Interviewer: The site on this phosphoesterase, from Acholeplasmataceae, poses a mixed problem: an exposed strand edge wants backbone partners, greasy side chains want cover, and charges of both signs sit around them. Here are the two chains, each numbered from its first residue.
Target: MKILITGDIHGKLDLLEQVIEKHPDIDYHLNTGDLSISIKDISQNDIIAVKGNADIYVTLPESRILNIDNEVIYLTHGHIENVKYGLNKLREKAKLQKATICIFGHTHKPLIELYDDILYLNPGSLKEAQHLIHIL
Starting binder, a 69-residue minibinder: MSDLADRLRELIRSLAGADGPEPEEIRQRSRDELEVRVRRRDGGRALRARIRRDEDGIITVELTLEPRQ

Predicted complex (target, then binder):
């Protein structure tokens, strides 16, 4: 199982397509929001996204719960959880959802953290990096 | 090369926080690839983190979640 995680794209569609092209064997592409690209481009690239604070005119959910290979993934942008001011609210929500993995964005700061048996991931902005998760 | 090492050290700090696991090993796999393996104390999936830069300068952080025991 291979999952591509991107975030905070801010309209850089050419870079996004270049990144997607480098991972032709992924099963899922999850995105933390702030895409600033059209719904058509999101759909054509099979991106499972949530709504960021900059995604005003797109129809995307605020969060998603995904069950993939016995992992419970809580996907959110993080602005509602105020993640720029600390992760306490995010951690409360992830625990409430019984998540095993919590994926968020908004800070543009890459993060990998194990806290209270939940894996917290932030890919940062697309221009910096992306995450690839391989669940064995 | 040193840029990738700096990025990996930041990731390790996030993994090794006050309540996090300690990294077991950091390996330089090539000039453009480093790997760290982290064991978990709680019996959860062990994870490996790999950071690499390709020929176009795109940086990927790979996380491998090992099977549950």
């Amino acid at each position: 199982m291979k999952i591509l995680i991107t975030g905070d794209i801010h309209g850089k569609l050419d870079l996004l397509e270049q990144v997607i092209e480098k991972h032709p064997d992924i099963d899922y592409h999850l995105n933390t929001g702030d895409l600033s690209i059209s719904i058509k481009d999101i759909s054509q690239n099979d991106i499972i996204a949530v709504k960021g604070n900059a995604d005003i005119y797109v129809t995307l959910p605020e969060s998603r719960i995904l069950n993939i290979d016995n992992e419970v993934i809580y996907l959110t942008h993080g602005h509602i959880e105020n993640v720029k001011y600390g992760l306490n609210k995010l951690r409360e929500k992830a625990k409430l959802q019984k998540a095993t993995i919590c994926i968020f964005g908004h800070t543009h700061k890459p993060l990998i953290e194990l806290y209270d048996d939940i894996l917290y991931l932030n890919p940062g902005s697309l221009k910096e990096a992306q995450h690839l998760i391989h669940i064995l | 090369m040193s840029d990738l090492a700096d990025r990996l050290r930041e990731l390790i700090r996030s993994l090794a926080g006050a309540d996090g696991p300690e990294p077991e090993e950091i390996r330089q796999r090539s000039r453009d690839e480093l790997e760290v393996r982290v064991r978990r104390r709680d019996g959860g999936r062990a994870l490996r983190a790999r950071i690499r830069r390709d020929e176009d300068g795109i940086i990927t952080v790979e996380l491998t979640l090992e099977p549950r025991q």
How does the starting design meet that problem?

Designer: Its last strand, Ile58 to Leu65, lies along the target strand from Ala129 to Ile135 and trades backbone hydrogen bonds with it. Leu11 and Leu15, on the first helix, cover the target's Ile112. Around the rim, binder Arg7 pairs with target Glu128, Arg45 and Arg68 with Glu71, and Asp54 and Asp56 with Lys22. All of this is modelled: the structures, and every gain, loss or tie we discuss, are computed estimates, not measurements.

Interviewer: Take D42H, in a loop, with L65V, on the pairing strand. Would that pair be considered an affinity-maturing change?

Designer: No, predicted affinity stays flat, and the starting design remains the reference. Asp42 sits near target Asp117, a like charge; His42 removes that clash and gains a backbone hydrogen bond there. Val65 keeps its strand pairing and Ile135 but loses Ile133, probably because it is smaller. Arg7 also loses its salt bridge, so gains and losses may cancel.

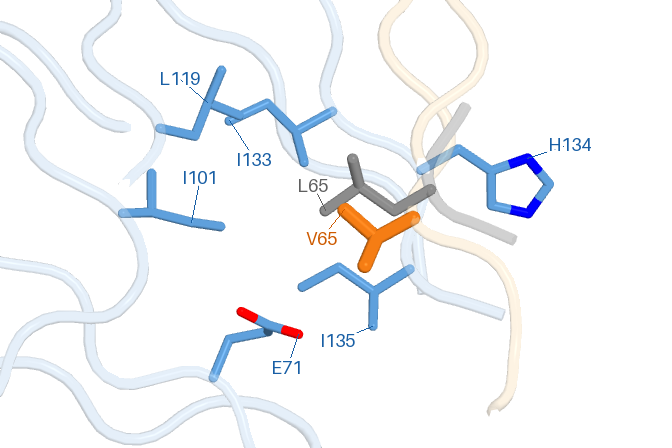
L65V beside target Ile133, His134 and Ile135, with the old side chain gray, the new one orange and the target's residues blue. In every panel, a dashed line is a polar contact in that particular model; the description keeps to bonds found in a majority of the models.

Interviewer: Next, R7E on the helix and R45Q in a loop. Is this variant a stronger binder than the reference?

Designer: No, it is predicted to be equivalent, and the reference stands. Arg7 gives up its bonds to target Glu128, and Glu7 finds no lasting partner. Arg45 gives up Glu71, and Gln45 only grazes Leu114. The binder shifts, and Leu11 reaches Pro110 and Leu111, which may compensate for the lost charge pairs.

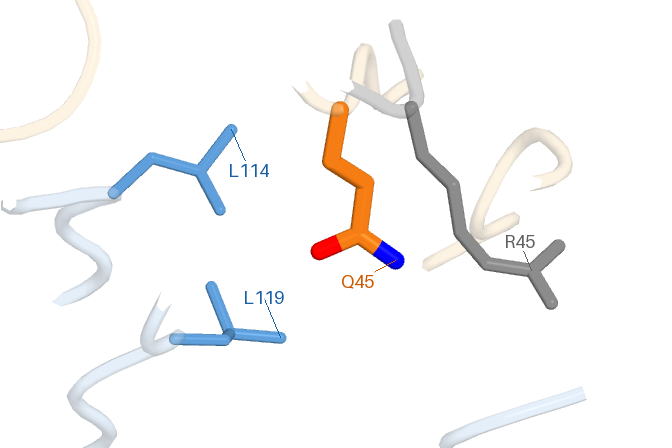
R45Q near target Leu114 and Leu119, with the old binder laid onto the new pose.

Interviewer: L15I, on the helix, and D56K, in a loop facing target Lys22. Any predicted binding benefit?

Designer: No benefit, no harm in the predictions; the reference is unchanged. Ile15 still covers Ile112, as a similar greasy side chain should. Asp56 loses its salt bridge to Lys22, since lysine has the same charge, but Lys56 hydrogen-bonds to Gln18 instead.

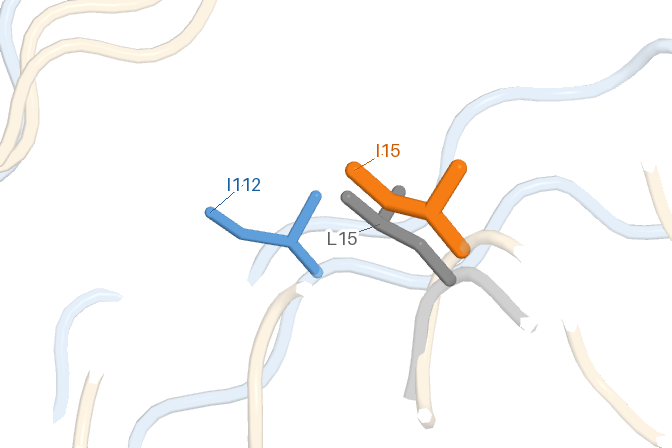
L15I against target Ile112.

Interviewer: True or false: the variant with R7Q and L11A, both on the first helix, is predicted to bind the target less tightly than the reference does.

Designer: False; predicted binding is roughly equal, so neither substitution is kept. Gln7 lacks the charge to pair with Glu128 and makes only slight contact with Leu132, Ile133 and Ile135. Ala11 leaves Ile112 and touches Ile135. The binder settles in a different pose, so side-by-side contacts explain little here.

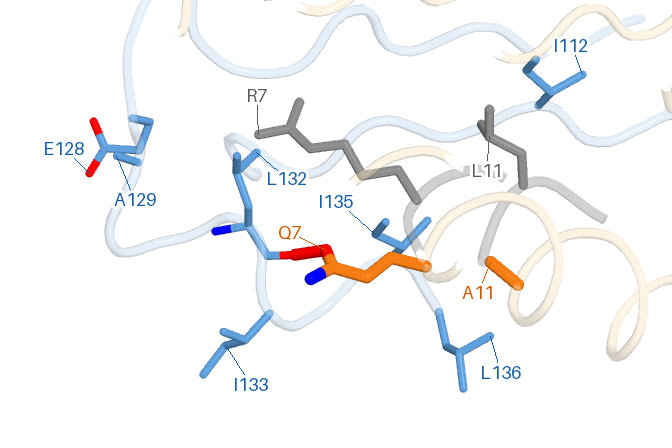
R7Q and L11A among target residues including Ile112, Glu128, Ile133 and Ile135.

Interviewer: Evaluate L11I with S14N, one helical turn apart: better binder, worse binder, or equivalent?

Designer: Better binder, by prediction, and both substitutions carry forward into a new reference. Leu11 touches only Ile112; Ile11 covers Pro110, Leu111 and Ile112 and adds a backbone hydrogen bond to Ile112. Ser14 makes only faint contact, while Asn14 rests against Glu113. A larger polar side chain plausibly helps there, but the pair was tested together, so neither gets sole credit.

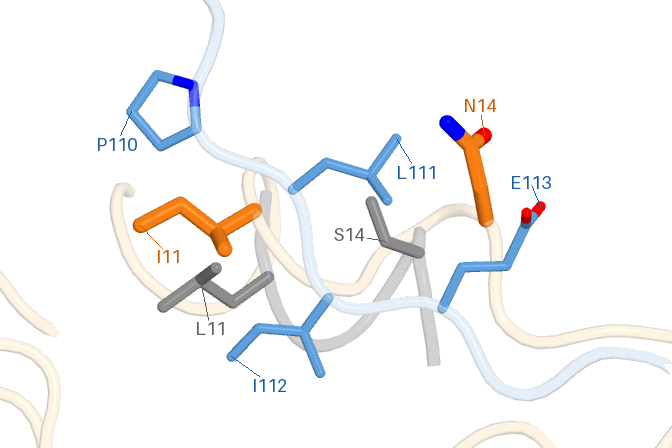
L11I and S14N beside target Pro110, Leu111, Ile112 and Glu113.

Interviewer: Now L63N, in the middle of the pairing strand, and R68E, near the end of the chain. Is this an upgrade?

Designer: No, a large predicted downgrade; the reference stays. Leu63 covers target Ile112, Leu121 and Ile133 while its backbone pairs with Leu132 and His134. Arg68 holds Glu71. With Asn63 and Glu68, the model no longer settles on a trustworthy placement. A polar group in a greasy pocket and a reversed charge facing Glu71 are both plausible causes, and the test can't separate them.

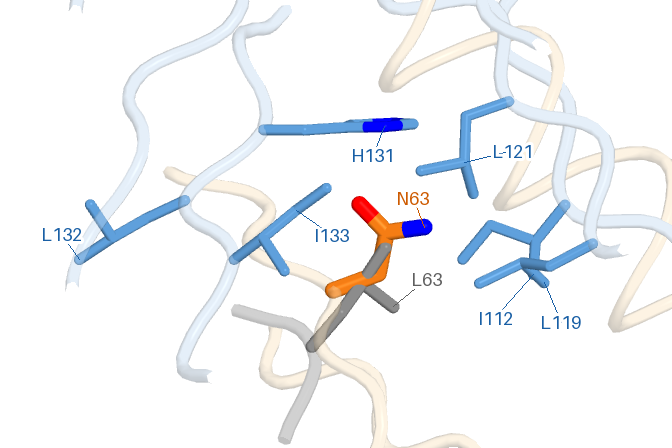
L63N near target Ile112, Leu119, Leu121 and Ile133, laid onto the earlier design's pose.

Interviewer: Back to the helix: I11F and I12M. Would these be considered affinity-maturing?

Designer: No, the pair is predicted to erode affinity, and Ile11 and Ile12 remain. Phe11 still meets Pro110 but trades Leu111 and Ile112 for Lys109, while Met12 keeps Ile112. The binder shifts, and Asn14 loses Glu113. Phenylalanine may simply be too bulky for the spot Ile11 fills.

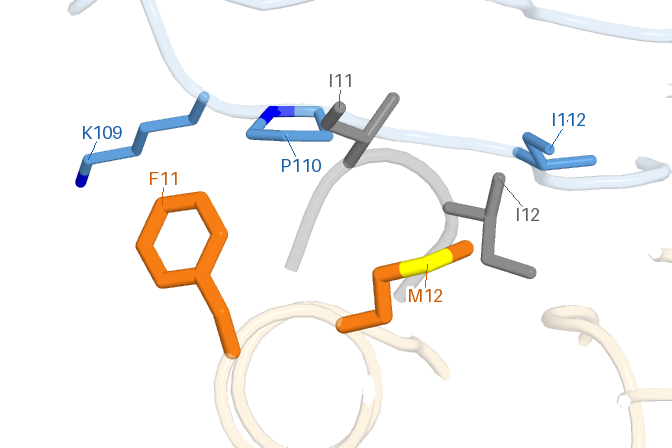
I11F and I12M near target Lys109, Pro110 and Ile112, with the old binder laid onto the new pose.

Interviewer: Three at once: N14F on the helix, L65H on the strand, E66L just after it. Is the variant predicted to be a stronger binder than the reference?

Designer: No, equivalent in the predictions, and nothing carries over. Phe14 loses Asn14's contact with Glu113. His65 gains a hydrogen bond to target His134, though Leu65's contact with Ile135 goes. Glu66 barely meets Leu136, and Leu66 meets nothing steadily. The pose shifts too, so the tie is best read as a balance of changes.

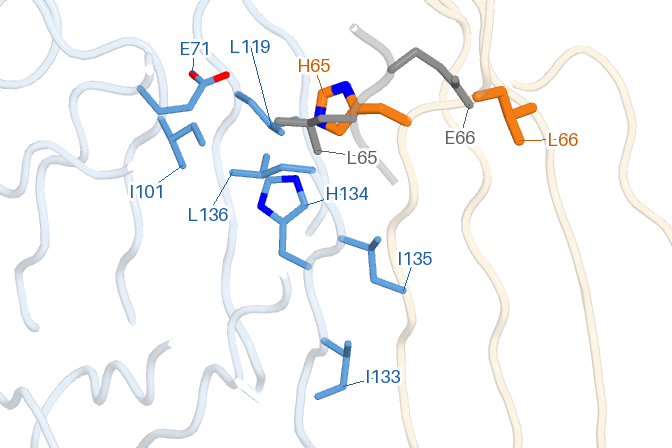
L65H and E66L around target Glu71, His134, Ile135 and Leu136.

Interviewer: I58S and V61Y, both on the pairing strand. Any predicted binding benefit?

Designer: Yes, a predicted benefit, and both enter the reference. Ile58 lies against Gln18, Val19 and Lys22; Ser58 instead hydrogen-bonds to Lys22 and Gln130. Val61 touches His131, whereas Tyr61 spreads over Pro110, Ile112, Ala129 and His131 with its backbone pairing intact. Ile11 gives up some contacts in exchange. The broad aromatic side chain is a likely contributor, though the pair isn't split.

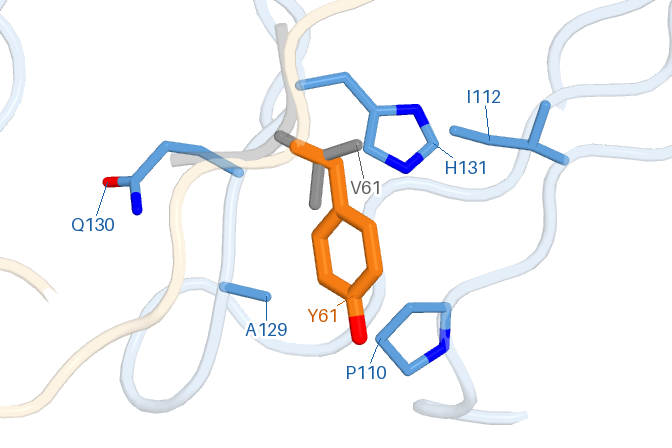
V61Y over target Pro110, Ile112, Ala129 and His131.

Interviewer: True or false: with N14D, L65M and E66Q together, the variant is predicted to bind less tightly than the reference does.

Designer: True, it is predicted to bind less tightly, so Asn14, Leu65 and Glu66 stay. Asp14 keeps its neighbors but puts a negative charge beside target Glu113. Met65 loses Leu119 and Ile133, while Gln66 gains contact with Leu136. Like-charge repulsion is a reasonable suspect, as is the thinner cover from Met65.

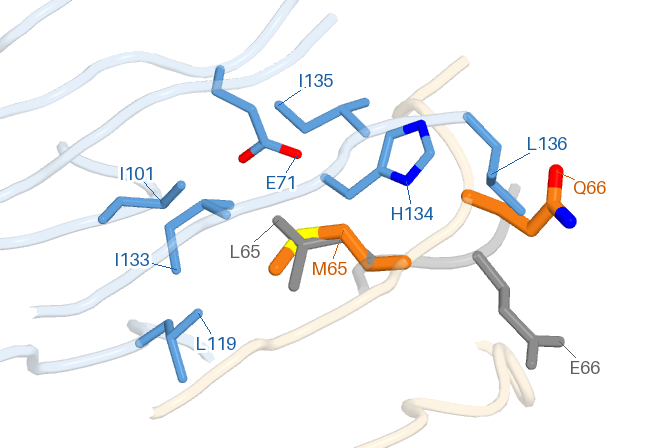
L65M and E66Q near target Leu119, Ile133, Ile135 and Leu136.

Interviewer: Evaluate Y61S, on the strand, with P67I, in the loop beyond it: better binder, worse binder, or equivalent?

Designer: Worse binder, by a large predicted margin, and the reference is untouched. Ser61 keeps the backbone pairing and His131 but loses Pro110, Ile112 and Ala129. Ile67 only skims Leu136, which Pro67 covers. The lost tyrosine surface probably matters, but P67I may share the blame.

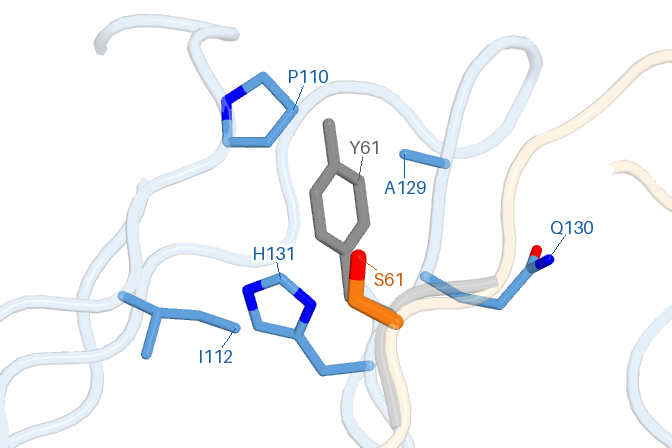
Y61S near target Pro110, Ile112, Ala129 and His131.

Interviewer: E10Q and A18P, at helix and loop positions with no steady target contact. Is this an upgrade?

Designer: No, more of a sidegrade in the predictions; the reference keeps Glu10 and Ala18. Neither new residue reaches the target. Arg68 loses its salt bridge with Glu71, yet the ranking holds, so that charge pair may not be essential.

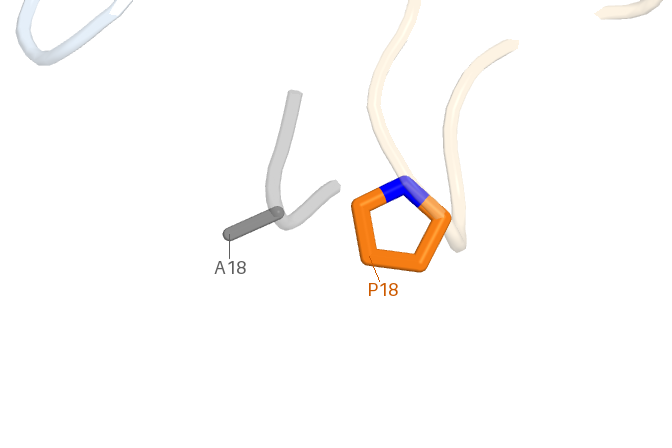
A18P, with the old binder laid onto the new pose and no target residue close enough to be drawn.

Interviewer: E10S and N14D, both on the helix. Would these be considered affinity-maturing?

Designer: No, they are predicted to erode affinity, and neither is kept. Residue 10 touches nothing before or after. Asp14 still lies against Glu113 but loses the backbone hydrogen bond to Leu114. Negative beside negative is again the simplest inference, though E10S isn't ruled out.

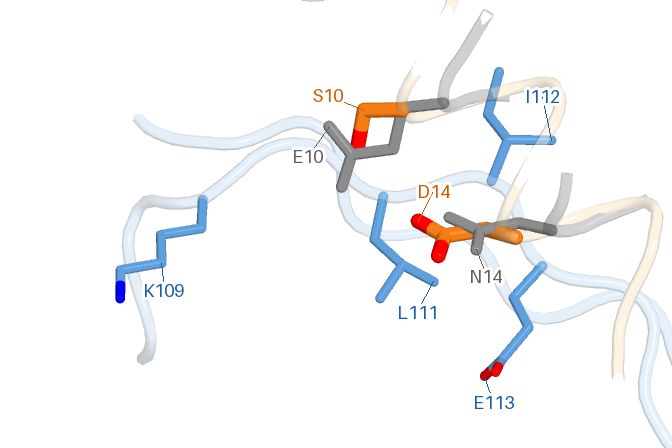
N14D and E10S, with target Lys109, Leu111, Ile112 and Glu113.

Interviewer: V36A and L47Y, on inner strands, and T64V, on the pairing strand. Is this variant predicted to be a stronger binder than the reference?

Designer: Yes, stronger by prediction, and all three substitutions carry forward. Residue 36 has no target contact either way. Leu47 has none, while Tyr47 lightly meets Leu114 and Leu119. Val64 keeps Thr64's contacts with His134 and Leu136, where a greasier side chain may suit Leu136. Nearby, Asn14 gains a hydrogen bond to the backbone of Ile112. The contacts don't say which substitution matters most.

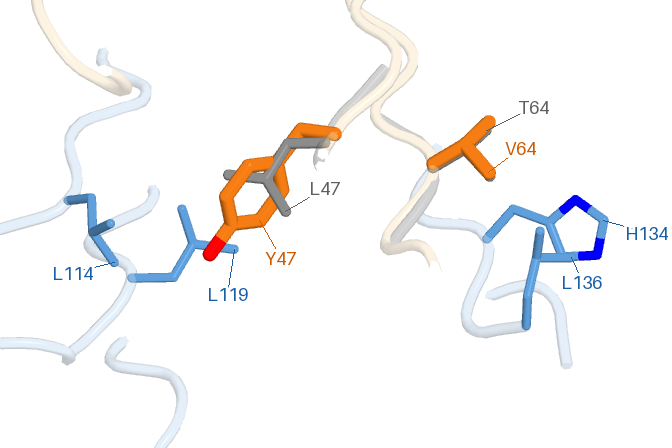
T64V and L47Y near target Leu114, Leu119, His134 and Leu136.

Interviewer: I51L, on a strand, and E55A, in a loop, both away from the target. Any predicted binding benefit?

Designer: No benefit, no harm expected, and the reference stays. Neither position touches the target before or after, which fits a flat result.

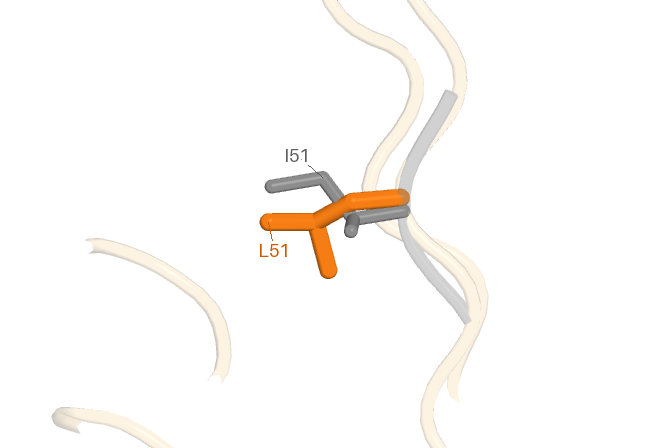
I51L, with no target residue close enough to be drawn.

Interviewer: True or false: A49V with I51L, on the same strand, is predicted to bind less tightly than the reference does.

Designer: False; predicted binding is roughly equal, and neither is adopted. Both residues remain out of reach. Tyr47 gains firmer contact with Leu119 while Asn14 loses its side-chain bond to Ile112's backbone, perhaps an even trade.

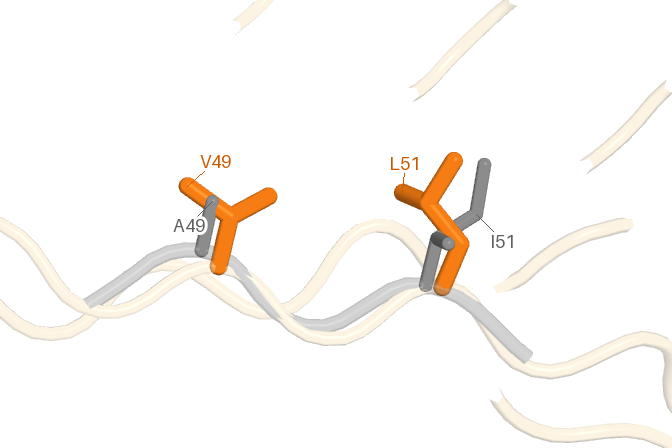
A49V and I51L, with no target residue close enough to be drawn.

Interviewer: Evaluate I59V and E62W, on the pairing strand: better binder, worse binder, or equivalent?

Designer: Equivalent, by prediction; Ile59 and Glu62 remain. Val59 keeps the backbone pairing with Glu128 and Gln130, losing one extra bond to Gln130. Trp62 lies on Leu132 just as Glu62 does. The main contacts survive, which may be why little changes.

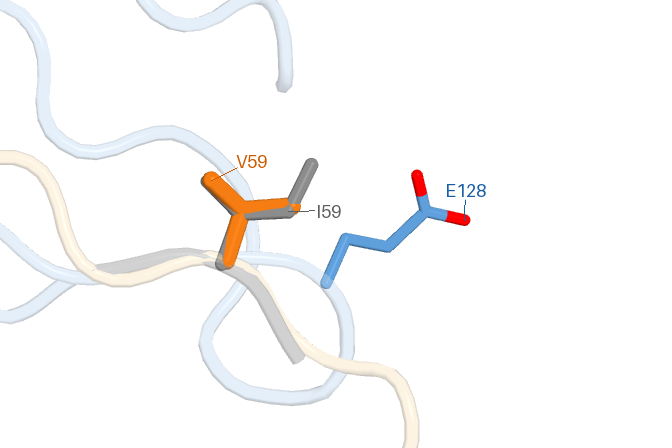
I59V beside target Glu128.

Interviewer: L15F, on the helix, and E66Q, after the strand. Is this an upgrade?

Designer: No, a predicted downgrade, and the reference stands. Phe15 touches Ile112, Leu114 and Leu119, where Leu15 touches only Ile112, and Gln66 makes slight contact much as Glu66 does. The contacts don't explain the loss; strain from the bulkier ring is only a guess.

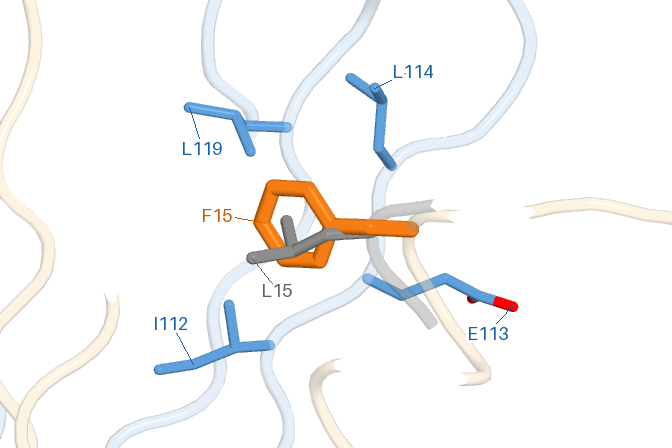
L15F among target Ile112, Glu113, Leu114 and Leu119.

Interviewer: Which design ends up best, and what does it carry?

Designer: The reference with L11I, S14N, V36A, L47Y, I58S, V61Y and T64V, predicted to be far better than the start.
Final binder: MSDLADRLREIIRNLAGADGPEPEEIRQRSRDELEARVRRRDGGRAYRARIRRDEDGSITYELVLEPRQ

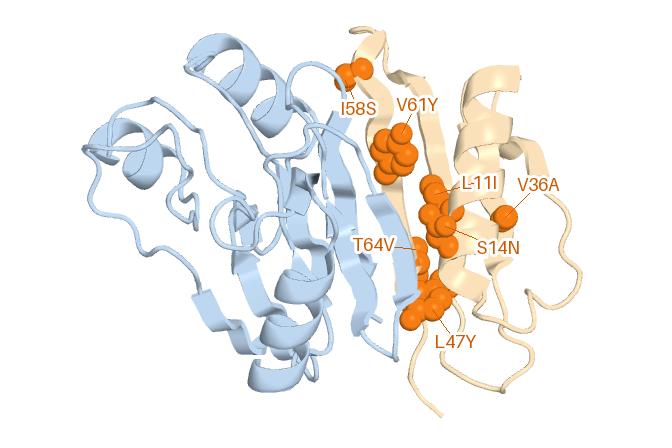
The whole final complex, target pale blue and binder pale orange, with the side chains that differ from the start as orange spheres.

Interviewer: So what does this target want from a binder?

Designer: The predictions favor a strand laid along target residues 128 to 136, with side chains chosen position by position. Position 61 favors a broad aromatic: tyrosine arrives with a gain, and serine there coincides with a large loss. Position 63 wants a greasy residue; asparagine appears in the other collapse, though alongside R68E. Position 58 suits a small polar residue near Lys22, and 64 accepts valine; both come from winning groups, so their own shares are unknown.

On the helix, isoleucine at 11 and leucine or isoleucine at 15 cover Ile112, while phenylalanine at either place accompanies a predicted loss. Position 14 favors neutral, polar asparagine. Avoid aspartate there: both variants carrying it rank worse, beside Glu113.

The rim is more forgiving. Variants without the salt bridges from Arg7, Arg45 or Asp56 hold level, so those pairs look useful but replaceable. Protect the greasy center and the strand pairing first, then match charges around them.